# Workshop: Improving an Antibody Against a UBA Domain

The target is a UBA domain-containing protein from Endopterygota, an insect group; UBA domains are small helical folds, many of which bind ubiquitin. Its sequence, which may be one domain of a longer protein, is: MAATSSSVPKISNNVNATITNTQNILPSDKFSEADIREITALGFSREQVIFELRRFNGDKTQATAALFAKSLTF

The site is mostly helical, and much of it is greasy. Leu42, Ala65, Phe68, Ala69 and Leu72 offer nonpolar surface, and Phe74, the last residue, sits in a loop at the tail. Charge gathers at one side, where Glu52 lies near Arg55 and Lys70.

The binder is an antibody Fv, a heavy and a light variable domain. The starting design is: VH: EVKLEESGAELVRPGASVTLSCAASGYTYGVNIIHWVKQPPVGGLEWIGTLDIDDGEKAYNQNFKGRATLTADKSSSTAYMELRSLTSEDSAVYYCTRPSLKREGLRFYLENQYWGQGTSVTVSS VL: DIQMTQSPSSLSASLGGKVTITCQSSQDISDKLGWYQHKPGKGPRLLIHYASNLLPDIPSRFSGSGSGRDYSFSISNLEPEDTATYYCLQHYRSPPTFGAGTKLELK

Predicted structure:
């Protein structure tokens, strides 16, 4: 699949975030289904895992650190 | 060592806005998540919102949505919180806080939750 | 929102003694609960996370237990520096919510 994650609606009100497609791997991604499964096995959703893996260019260590940091205390 | 340095006390009038800062320093694993917490003079603690400094992802408590804006400067690792349309109900101490992690393989464990010293905001009518 | 009902609101206890504080959540929070100590003029200090796990450098005389909706926090061998307000915090669902706090004083 060659689709990009340019899904559109920007929420302009009190949230300054870009909405992205986190259901599917994109051609530009530097991670695999196996990478996703390894991290979801730790208790995180596919969408959370794809978001962080994309953010860290496939670096599983940094992506997983972010996932734990977001969930451990707040 | 992780440290959070919060900006100084604020005395402001009703209807005004204030921007508080929280400068993060020290090493931590891939974690630039800052939470903001309100401590009113009476009552318990209340979560305001969360900001990931690196990707700009934010979440807000509905009680503050529309009045609070969380932003960051990545180069200085500083988080900012703007509160608008202040009332006496906003007089409080405001804290920023962030976790630090310890790595074991692919898992991470909480090493500490660091808190700033707090910023006192007084809204005088 | 998940409500946290913390009891008691205040305690007075003797040095060397033991106290127990409880928090009940309005729904199952799957052990996603922290216990904080808060002293005037300082930021809160996280003592226990995930209901029962002590943070490093926290003395073992602090303990936490419970599951589901019912959680307990205990301090044994009370010392003068334990005078503080204690809060539970759930982080199972947004917004994270604190209990109302328990003010502990030592004689």
């Amino acid at each position: 699949m060659a689709a990009t994650s340019s899904s559109v609606p920007k929420i302009s009100n009190n949230v300054n975030a870009t909405i992205t497609n986190t259901q599917n791997i994109l051609p530009s991604d530097k991670f695999s289904e196996a990478d996703i499964r390894e991290i979801t096995a730790l208790g995180f959703s596919r969408e959370q895992v794809i978001f962080e893996l994309r953010r860290f260019n496939g670096d599983k260590t940094q992506a997983t650190a972010a996932l734990f940091a977001k969930s451990l205390t707040f | 060592e992780v440290k959070l340095e919060e900006s100084g006390a604020e005395l402001v009038r009703p209807g005004a806005s204030v921007t508080l800062s929280c400068a993060a320093s020290g090493y931590t694993y891939g974690v630039n998540i800052i939470h903001w917490v309100k401590q009113p003079p009476v009552g318990g603690l209340e979560w305001i919102g969360t900001l990931d400094i690196d990707d700009g992802e934010k979440a807000y408590n509905q009680n503050f949505k529309g009045r609070a804006t969380l932003t960051a400067d990545k180069s200085s690792s500083t988080a900012y919180m703007e509160l608008r349309s202040l009332t006496s109900e906003d007089s409080a101490v405001y804290y920023c806080t962030r976790p630090s992690l310890k790595r074991e393989g692919l898992r991470f464990y909480l090493e500490n939750q660091y808190w700033g010293q707090g910023t006192s905001v007084t809204v005088s009518s | 929102d998940i409500q946290m009902t913390q009891s008691p609101s205040s305690l007075s206890a003797s040095l060397g003694g033991k106290v127990t504080i409880t928090c009940q959540s309005s729904q199952d929070i799957s052990d996603k609960l922290g216990w904080y100590q808060h002293k005037p003029g300082k930021g809160p200090r996280l003592l226990i996370h995930y209901a029962s796990n002590l943070l490093p450098d926290i003395p073992s005389r602090f303990s936490g237990s419970g599951s589901g909706r019912d959680y307990s926090f205990s301090i044994s061998n009370l010392e003068p520096e334990d005078t503080a307000t204690y809060y539970c915090l759930q982080h199972y669902r947004s917004p994270p919510t604190f209990g109302a706090g328990t003010k502990l004083e030592l004689k």

Binder residues carry the prefix H: or L: for their chain and are numbered sequentially along it; residues without a prefix are the target's. At the start, a group of binder residues surrounds Phe74, among them H:Trp47, H:Thr97, L:Leu89 and L:Pro96. The long CDR-H3 loop lays H:Leu101, H:Leu106 and H:Phe108 along the helices, while H:Asp52 and H:Asp55 in CDR-H2 face Arg55 and Lys70.

All structures and binding changes here are a computational model's predictions, not observations. Each step tests a pair of mutations on the running best, the strongest design so far.

## 1. H:Asp55 to Glu with L:Pro96 to Arg

Problem: Pick the right word for the binding of the variant with H:Asp55 to Glu (CDR-H2) and L:Pro96 to Arg (CDR-L3): stronger or weaker?

Solution: Neither; the two are predicted to be about equal, and the running best stays. H:Asp55 forms salt bridges with Arg55 and Lys70 but sits close to the like-charged Glu52. H:Glu55 keeps the Arg55 bridge, loses the one to Lys70 and touches Phe51. L:Arg96 still rests against Phe74 and adds a hydrogen bond to its backbone. Gains and losses may simply offset each other, since the acid's charge is unchanged.

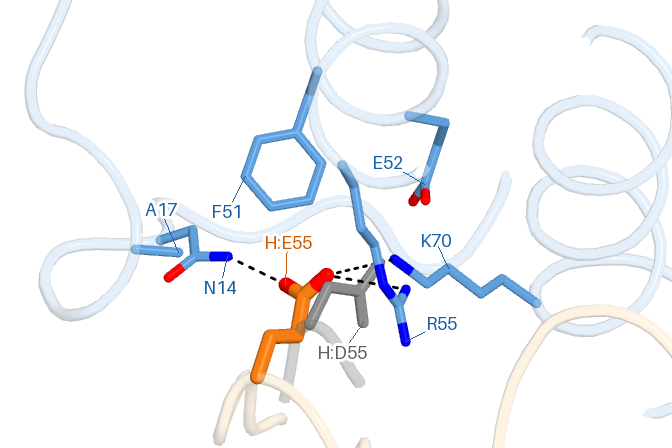
H:Asp55 to Glu, with the old side chain in gray, the new one in orange and target residues including Phe51, Glu52, Arg55 and Lys70 in blue. Each close-up shows one of several predicted models, with close polar atoms joined by dashes; some don't hold up in repeat predictions, and the text doesn't count them.

## 2. H:Asp52 to Lys with H:Pro99 to Ala

Problem: Would swapping the running best for a variant with H:Asp52 to Lys (CDR-H2) and H:Pro99 to Ala (CDR-H3) improve our hit against the target?

Solution: No, it is a sideways move: predicted binding is about the same, and the running best stays. H:Asp52 bridges Arg55 and Lys70; H:Lys52 instead lies against Lys70, like charge near like charge. The neighboring H:Asp55 also loses its bridge to Lys70, though it is no longer close to Glu52. H:Pro99 has only marginal contact, and H:Ala99 has even less. The contacts don't explain why losing these bridges costs so little.

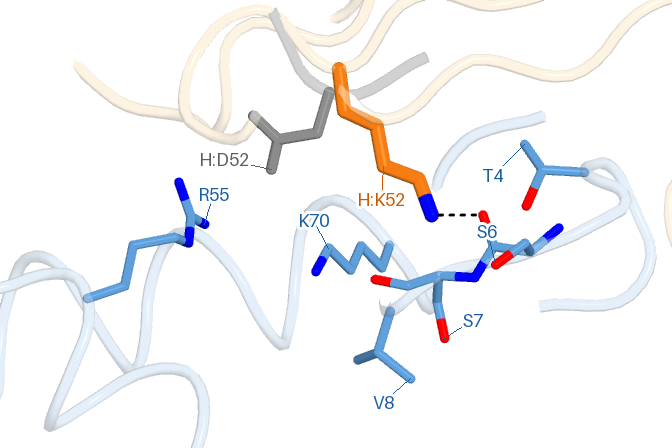
Close-up of H:Asp52 to Lys, with target residues including Arg55 and Lys70.

## 3. H:Gly30 to Ala with L:His91 to Arg

Problem: Where does the variant with H:Gly30 to Ala (CDR-H1) and L:His91 to Arg (CDR-L3) land relative to the running best?

Solution: On par, by prediction, so the running best stays. H:Gly30 only grazes Phe56 and Gln62; H:Ala30 settles against Phe56, and its backbone hydrogen-bonds to Gln62. L:His91 touches Leu72, Thr73 and Phe74 and hydrogen-bonds to the backbone of Ser71 and Leu72. L:Arg91 keeps only Phe74 as a packing partner and shifts its hydrogen bonds to the backbone of Lys70 and Thr73. One polar side chain seems able to stand in for the other here.

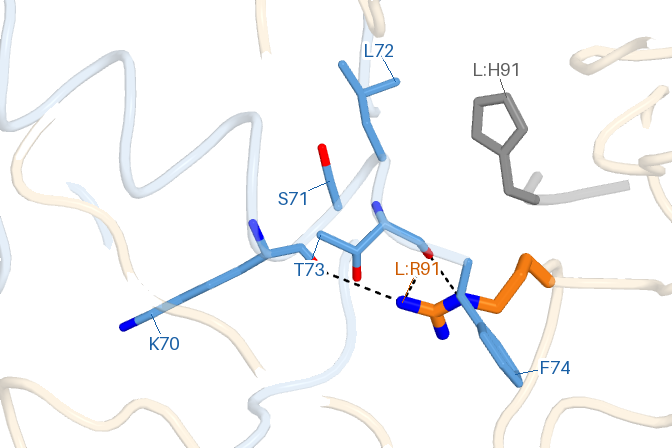
Close-up of L:His91 to Arg, with target residues Lys70, Ser71, Leu72, Thr73 and Phe74.

## 4. H:Leu101 to Phe with H:Leu110 to Ile

Problem: Both mutations sit in CDR-H3: H:Leu101 to Phe and H:Leu110 to Ile. Is the variant's binding stronger or weaker?

Solution: Weaker, the model predicts, and the running best stays. H:Leu101 nestles against Ala65 and Ala69; H:Phe101 trades Ala65 for Phe68. H:Leu110 rests on Thr73, a contact H:Ile110 all but loses. Elsewhere, H:Thr97 leaves Phe74 and H:Arg103 drops its hydrogen bond to Thr61. The larger ring may fit less well beside the small alanines, but the pair can't be separated.

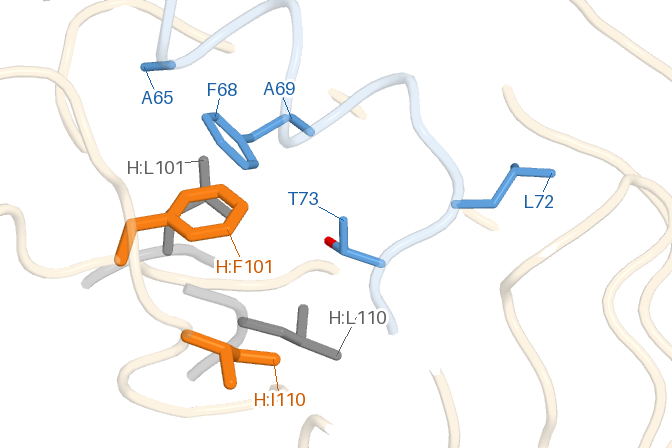
Close-up of H:Leu101 to Phe and H:Leu110 to Ile, with target residues Ala65, Phe68, Ala69, Leu72 and Thr73.

## 5. H:Pro99 to Leu with H:Tyr109 to Lys

Problem: Would swapping the running best for a variant with H:Pro99 to Leu and H:Tyr109 to Lys, both in CDR-H3, improve our hit?

Solution: Yes, an improvement is predicted, and H:Leu99 and H:Lys109 enter the running best. H:Pro99 makes only slight contact with Ala69 and Thr73, whereas H:Leu99 lies against Leu72. H:Tyr109 brushes Leu72, and H:Lys109 lets go of the target. The gain comes despite losses: H:Arg103 gives up its hydrogen bond to Thr61, and H:Leu106 its contacts with Glu38 and Leu42. A plausible reason is the new nonpolar contact at Leu72, though the two mutations aren't tested apart.

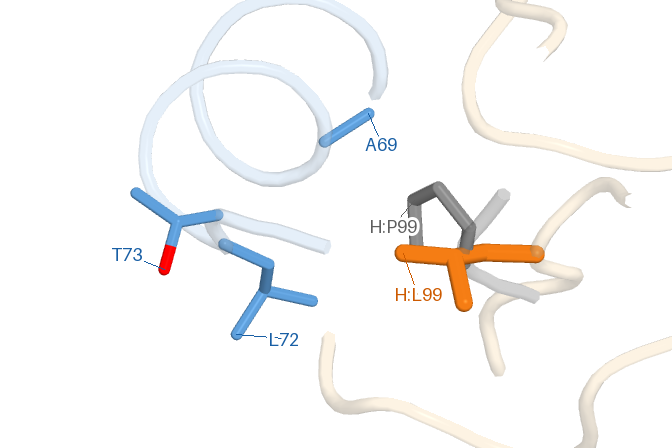
Close-up of H:Pro99 to Leu, with target residues Ala69, Leu72 and Thr73.

## 6. H:Asp55 to Ser with H:Gln113 to Glu

Problem: Where does the variant with H:Asp55 to Ser (CDR-H2) and H:Gln113 to Glu (CDR-H3) land relative to the running best?

Solution: Above it, by prediction; H:Ser55 and H:Glu113 are carried forward. H:Asp55 touches Phe51 and Arg55 and bridges Lys70, but has Glu52 as a like-charged neighbor. H:Ser55 keeps only the Arg55 contact. H:Glu113, like H:Gln113, stays at the margin near Phe74. H:Leu99 moves from Leu72 to Ala69 and Thr73, and H:Leu110 regains Thr73. Removing a negative charge near Glu52 may help, but the pair shares the credit.

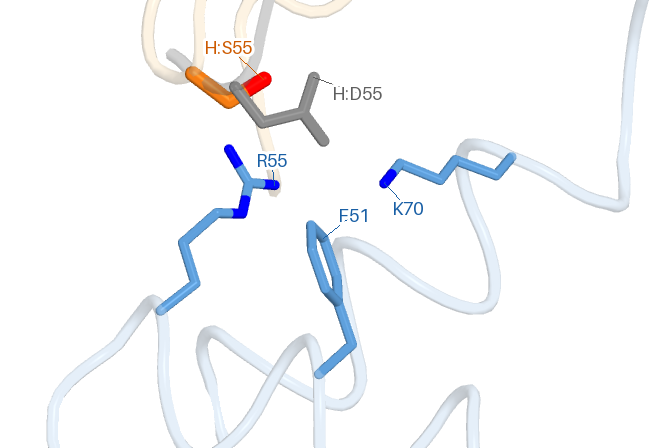
Close-up of H:Asp55 to Ser, with target residues Phe51, Arg55 and Lys70.

## 7. H:Leu101 to Ala with H:Phe108 to Trp

Problem: Pick the right word for the binding of the variant with H:Leu101 to Ala and H:Phe108 to Trp, both in CDR-H3: stronger or weaker?

Solution: Weaker, and by a wide margin in the prediction; the running best stays. In it, H:Leu101 covers Ala65, and H:Phe108 reaches Thr64, Ala65 and Phe68. The model can't place the variant on the target with confidence, so there are no new contacts to compare. The likeliest reading is one of size: one side chain shrinks while its neighbor grows, on a surface both help to cover.

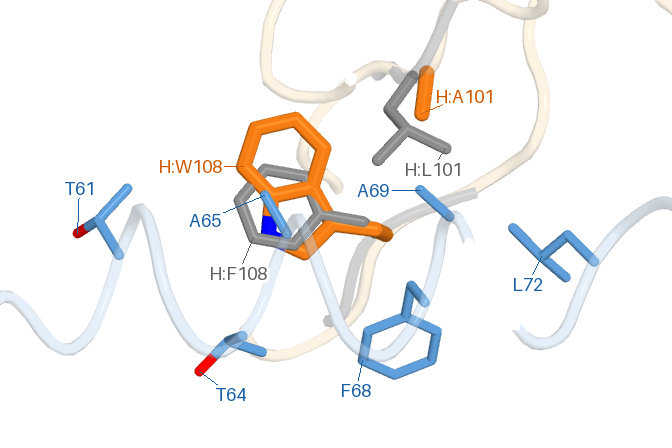
H:Leu101 to Ala and H:Phe108 to Trp, the variant laid onto the earlier design's pose, with target residues including Ala65, Phe68 and Ala69.

## 8. H:Thr97 to Met with H:Arg107 to Val

Problem: Would a variant with H:Thr97 to Met and H:Arg107 to Val, both in CDR-H3, improve on the running best?

Solution: No, it is a predicted setback, and the running best stays. The mutated positions keep their partners: H:Met97 still meets Phe74, as H:Thr97 does, and H:Val107 still meets Phe68, as H:Arg107 does. The losses lie elsewhere, as H:Leu99 leaves Ala69, H:Leu110 leaves Thr73 and L:His91 leaves Leu72. Altered side-chain size may disturb the surrounding fit, but the contacts don't show which mutation is responsible.

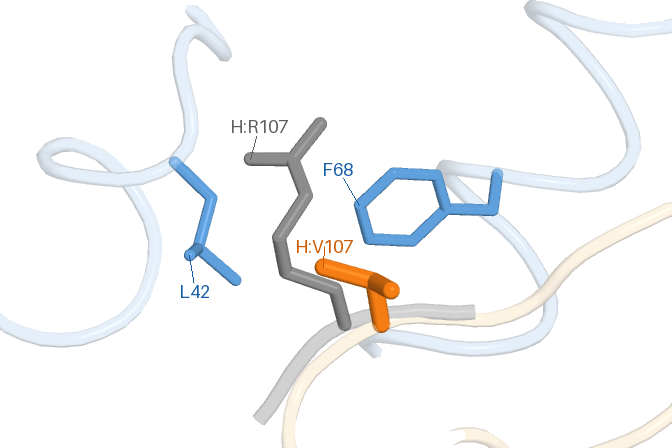
Close-up of H:Arg107 to Val, with target residues Leu42 and Phe68.

## 9. H:Gly30 to Pro with H:Arg103 to Gln

Problem: Where does the variant with H:Gly30 to Pro (CDR-H1) and H:Arg103 to Gln (CDR-H3) land relative to the running best?

Solution: Above it, the model predicts, and H:Pro30 and H:Gln103 join the running best. H:Gly30 has no lasting contact, while H:Pro30 rests against Thr61, Gln62 and Ala65. H:Arg103 only skims Thr61, and H:Gln103 makes no lasting contact. Nearby, H:Tyr29 meets Gln62, H:Asp54 hydrogen-bonds to Gln62 and H:Ser55 reaches Phe56. Glycine has no side chain to offer, so proline's added surface is a reasonable explanation, though the partner mutation is never isolated.

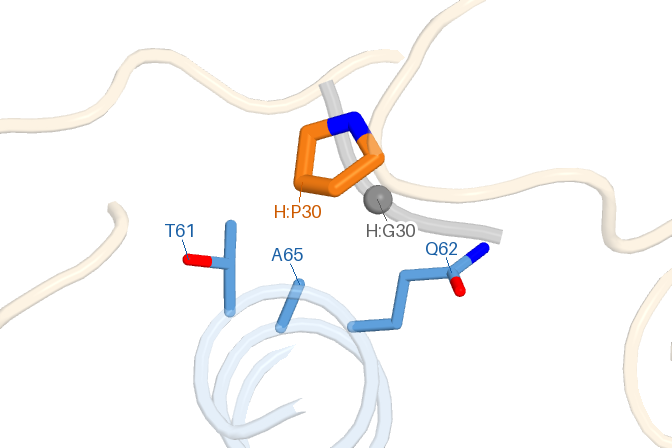
H:Gly30 to Pro, the old binder laid onto the new pose, with target residues Thr61, Gln62 and Ala65.

## 10. H:Tyr27 to Lys with H:Phe108 to Ser

Problem: Does the variant with H:Tyr27 to Lys (CDR-H1) and H:Phe108 to Ser (CDR-H3) bind more strongly or more weakly?

Solution: Much more weakly, according to the prediction; the running best stays. H:Tyr27 lies at the edge near Gln62, and H:Lys27 loses even that. H:Phe108 spans Thr64, Ala65 and Phe68, of which H:Ser108 holds only Phe68. The binder also shifts on the target, and H:Pro30 leaves Thr61. Serine is small and polar, so it probably fills this greasy spot poorly.

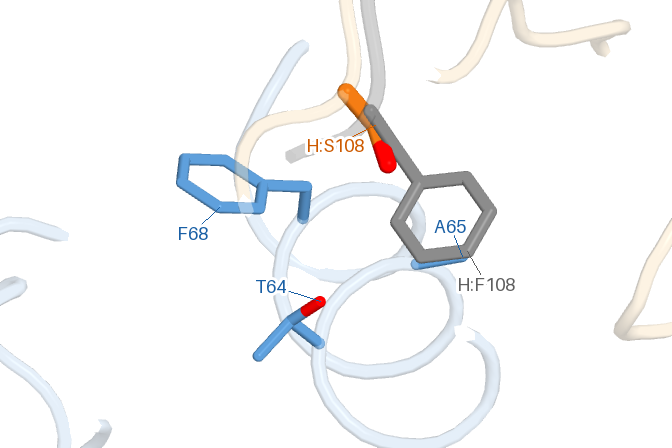
H:Phe108 to Ser, the old binder laid onto the new pose, with target residues Thr64, Ala65 and Phe68.

## 11. H:Val31 to Asp with H:Asp52 to Tyr

Problem: Would swapping in a variant with H:Val31 to Asp (CDR-H1) and H:Asp52 to Tyr (CDR-H2) improve our hit?

Solution: No, predicted binding gets worse, and the running best stays. H:Val31 covers Ala65, but H:Asp31 holds nothing. H:Asp52 sits loosely by Phe56 and Ala66, while H:Tyr52 gains Lys70. Around them, H:Pro30 loses Thr61 and Gln62, and H:Asp54 loses its hydrogen bond to Gln62. A charged side chain is a poor match for the nonpolar Ala65, which may account for part of the drop.

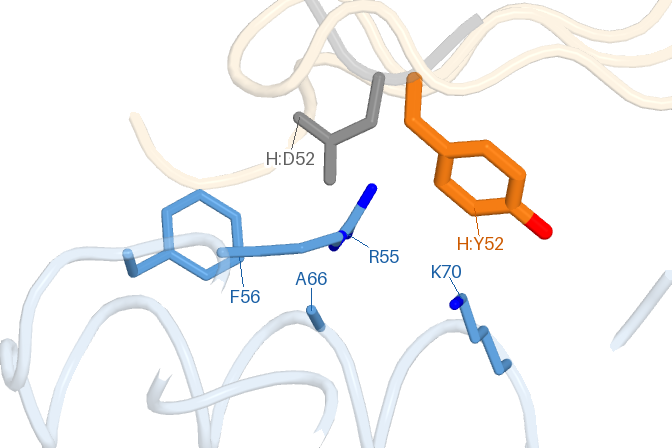
Close-up of H:Asp52 to Tyr, with target residues Arg55, Phe56, Ala66 and Lys70.

## 12. H:Tyr27 to Phe with H:Phe108 to Ile

Problem: Where does the variant with H:Tyr27 to Phe (CDR-H1) and H:Phe108 to Ile (CDR-H3) land relative to the running best?

Solution: Far below it, by prediction, so the running best stays. H:Phe27 loses the faint contact H:Tyr27 has with Gln62. H:Ile108 touches Thr61 and Ala65, giving up Thr64 and Phe68, and the whole binder sits differently. Isoleucine is greasy but not aromatic, so nonpolar character alone may not be enough at position 108.

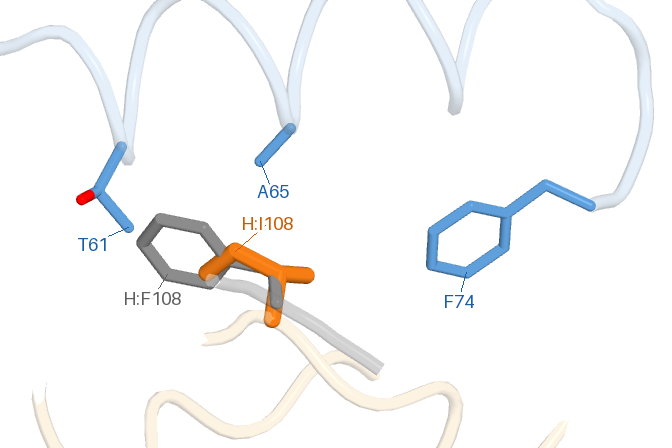
H:Phe108 to Ile, the old binder laid onto the new pose, with target residues Thr61, Ala65 and Phe74.

## 13. H:Asp52 to Val with H:Leu110 to Phe

Problem: Pick the right word for the binding of the variant with H:Asp52 to Val (CDR-H2) and H:Leu110 to Phe (CDR-H3): stronger or weaker?

Solution: Weaker, with a large predicted loss; the running best stays. H:Val52 gains Ala69, where H:Asp52 has only light contact with Phe56 and Ala66. H:Leu110 rests on Thr73, but H:Phe110 loses it and merely grazes Phe74. H:Tyr29, H:Pro30 and H:Asp54 all lose Gln62. The bulkier ring may not fit where leucine does, although the pair leaves this unproven.

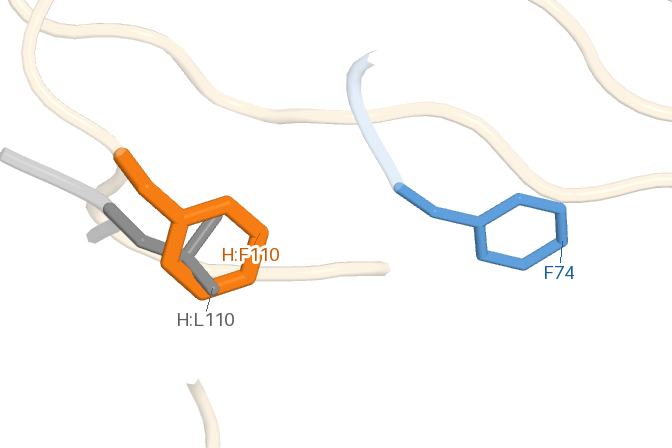
H:Leu110 to Phe, the old binder laid onto the new pose, with target residue Phe74.

## 14. H:Tyr27 to Phe with L:Leu89 to Phe

Problem: Would a variant with H:Tyr27 to Phe (CDR-H1) and L:Leu89 to Phe (CDR-L3) improve on the running best?

Solution: No, the prediction is a setback, and the running best stays. L:Phe89 keeps the contact with Phe74 that L:Leu89 makes, while H:Phe27 again loses its light touch on Gln62. H:Tyr29 also leaves Gln62, and H:Leu110 leaves Thr73. An extra ring beside Phe74 brings no visible gain, perhaps because leucine already fills the space.

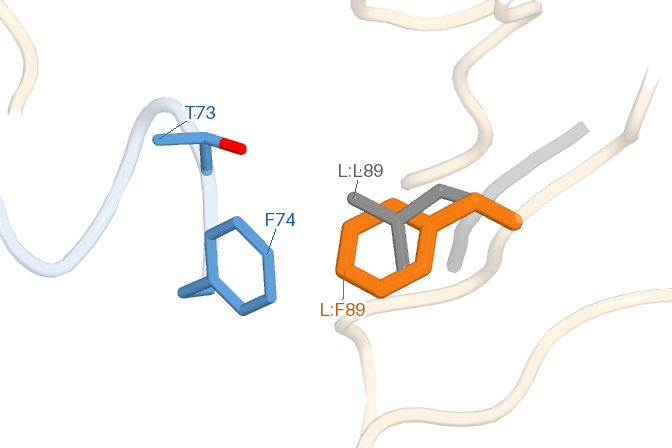
Close-up of L:Leu89 to Phe, with target residues Thr73 and Phe74.

## 15. H:Leu106 to Phe with H:Phe108 to Tyr

Problem: Where does the variant with H:Leu106 to Phe and H:Phe108 to Tyr, both in CDR-H3, land relative to the running best?

Solution: Far below it, the model predicts; the running best stays. H:Leu106 covers Leu42, and H:Phe106 has no lasting contact. H:Tyr108 meets Thr61 and Ala65 but no longer Thr64 or Phe68, and H:Leu101 loses Ala69. Tyrosine differs from phenylalanine only by a hydroxyl, whose polarity may be unwelcome here, but the loss of H:Leu106 could matter as much.

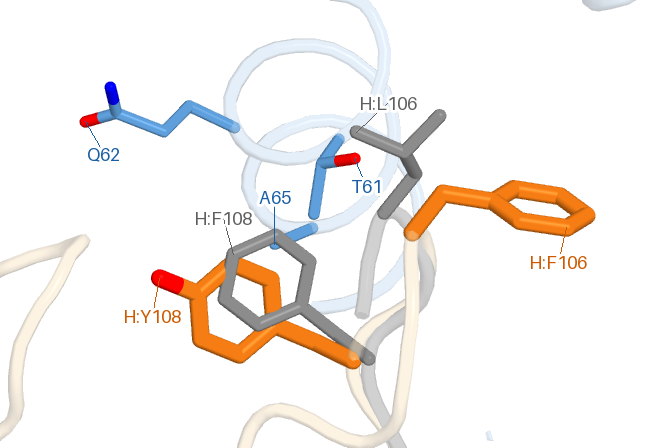
H:Leu106 to Phe and H:Phe108 to Tyr, the old binder laid onto the new pose, with target residues Thr61, Gln62 and Ala65.

## 16. H:Asp52 to Phe with H:Leu106 to Lys

Problem: Is the binding of the variant with H:Asp52 to Phe (CDR-H2) and H:Leu106 to Lys (CDR-H3) stronger or weaker?

Solution: Weaker, by prediction, and the running best stays. The new side chains look busy: H:Phe52 meets Arg55 and Lys70, and H:Lys106 keeps Leu42 while adding a salt bridge to Glu38. Yet H:Tyr29 and H:Pro30 lose Gln62, and H:Thr97 loses Phe74. The local gains evidently don't make up for the rest, and the contacts don't say which mutation costs more.

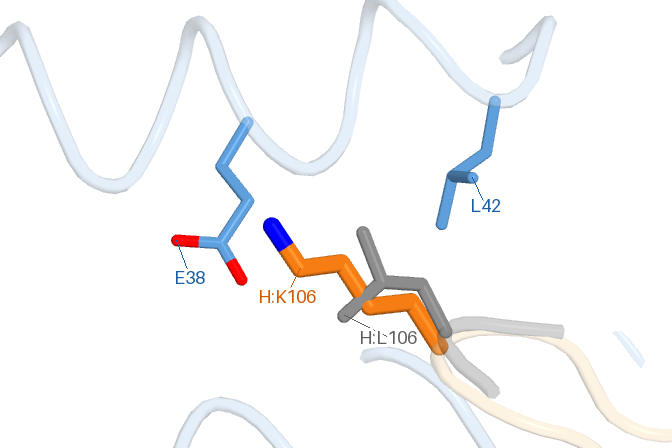
Close-up of H:Leu106 to Lys, with target residues Glu38 and Leu42.

## 17. H:Ser55 to Asp with H:Lys109 to Tyr

Problem: Would restoring two starting residues, through H:Ser55 to Asp (CDR-H2) and H:Lys109 to Tyr (CDR-H3), improve our hit?

Solution: No, this too is a predicted setback, and the running best stays. H:Ser55 touches Arg55 and Phe56; H:Asp55 gains a salt bridge to Arg55 but loses Phe56. H:Tyr109 sits at the edge of Leu72, just as H:Lys109 does. H:Pro30 loses Thr61 and Gln62, and H:Asp54 its hydrogen bond to Gln62. The added bridge may not repay those losses.

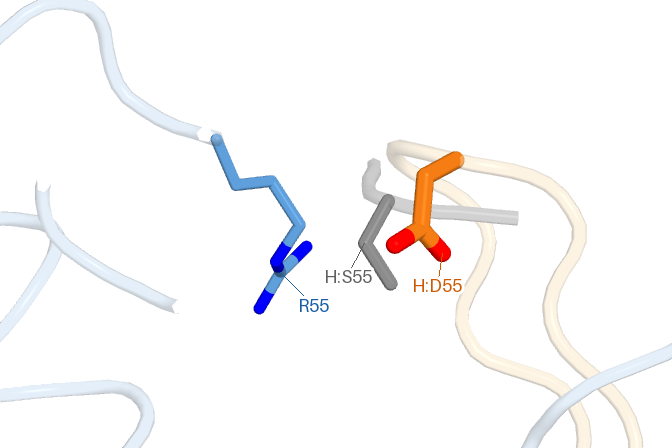
H:Ser55 to Asp, the old binder laid onto the new pose, with target residue Arg55.

## The final design

The overall best is the running best from step 9, with H:Pro30, H:Ser55, H:Leu99, H:Gln103, H:Lys109 and H:Glu113 and an unchanged light chain. Its predicted binding is far stronger than the start's, and the model is confident of its interface. The sequence is: VH: EVKLEESGAELVRPGASVTLSCAASGYTYPVNIIHWVKQPPVGGLEWIGTLDIDSGEKAYNQNFKGRATLTADKSSSTAYMELRSLTSEDSAVYYCTRLSLKQEGLRFKLENEYWGQGTSVTVSS VL: DIQMTQSPSSLSASLGGKVTITCQSSQDISDKLGWYQHKPGKGPRLLIHYASNLLPDIPSRFSGSGSGRDYSFSISNLEPEDTATYYCLQHYRSPPTFGAGTKLELK

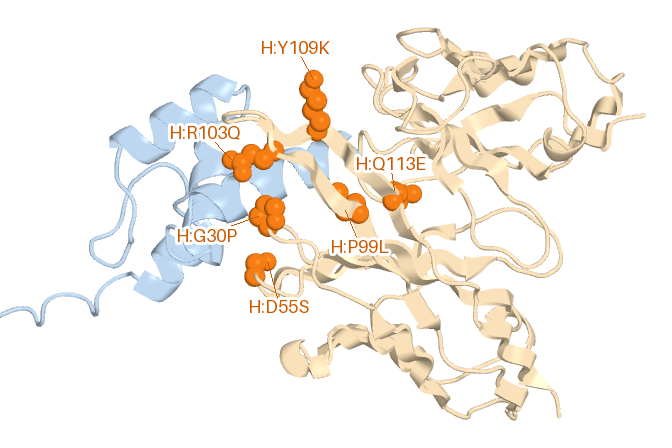
The whole final complex, with the target in pale blue, the binder in pale orange and the side chains that differ from the start as orange spheres.

## What this target wants from a binder

The predictions favor a nonpolar CDR-H3 along the helices. Position H:108 gives the most consistent signal: Trp, Ser, Ile and Tyr all come out far worse than Phe, though always with a partner mutation. H:Leu101 beside Ala65 and Ala69, H:Leu106 on Leu42 and H:Leu110 on Thr73 also look best left as leucine, since every replacement tried lowers predicted binding, again in pairs. At H:99, leucine appears in a winning pair, while alanine changes little.

In CDR-H1, the predictions favor proline at H:30, near Thr61, Gln62 and Ala65, and a nonpolar H:Val31. In CDR-H2, they favor a small, neutral serine at H:55 over an acid. H:Asp52 is best kept in the final design, although lysine there is tolerated at the start.

Around Phe74, the nonpolar cluster is best preserved, and extra bulk at L:89 isn't favored. The things to avoid are polar or badly sized side chains on the greasy helical surface, and the assumption that a new salt bridge must help: those gained at Glu38 and Arg55 both come in variants predicted to be weaker.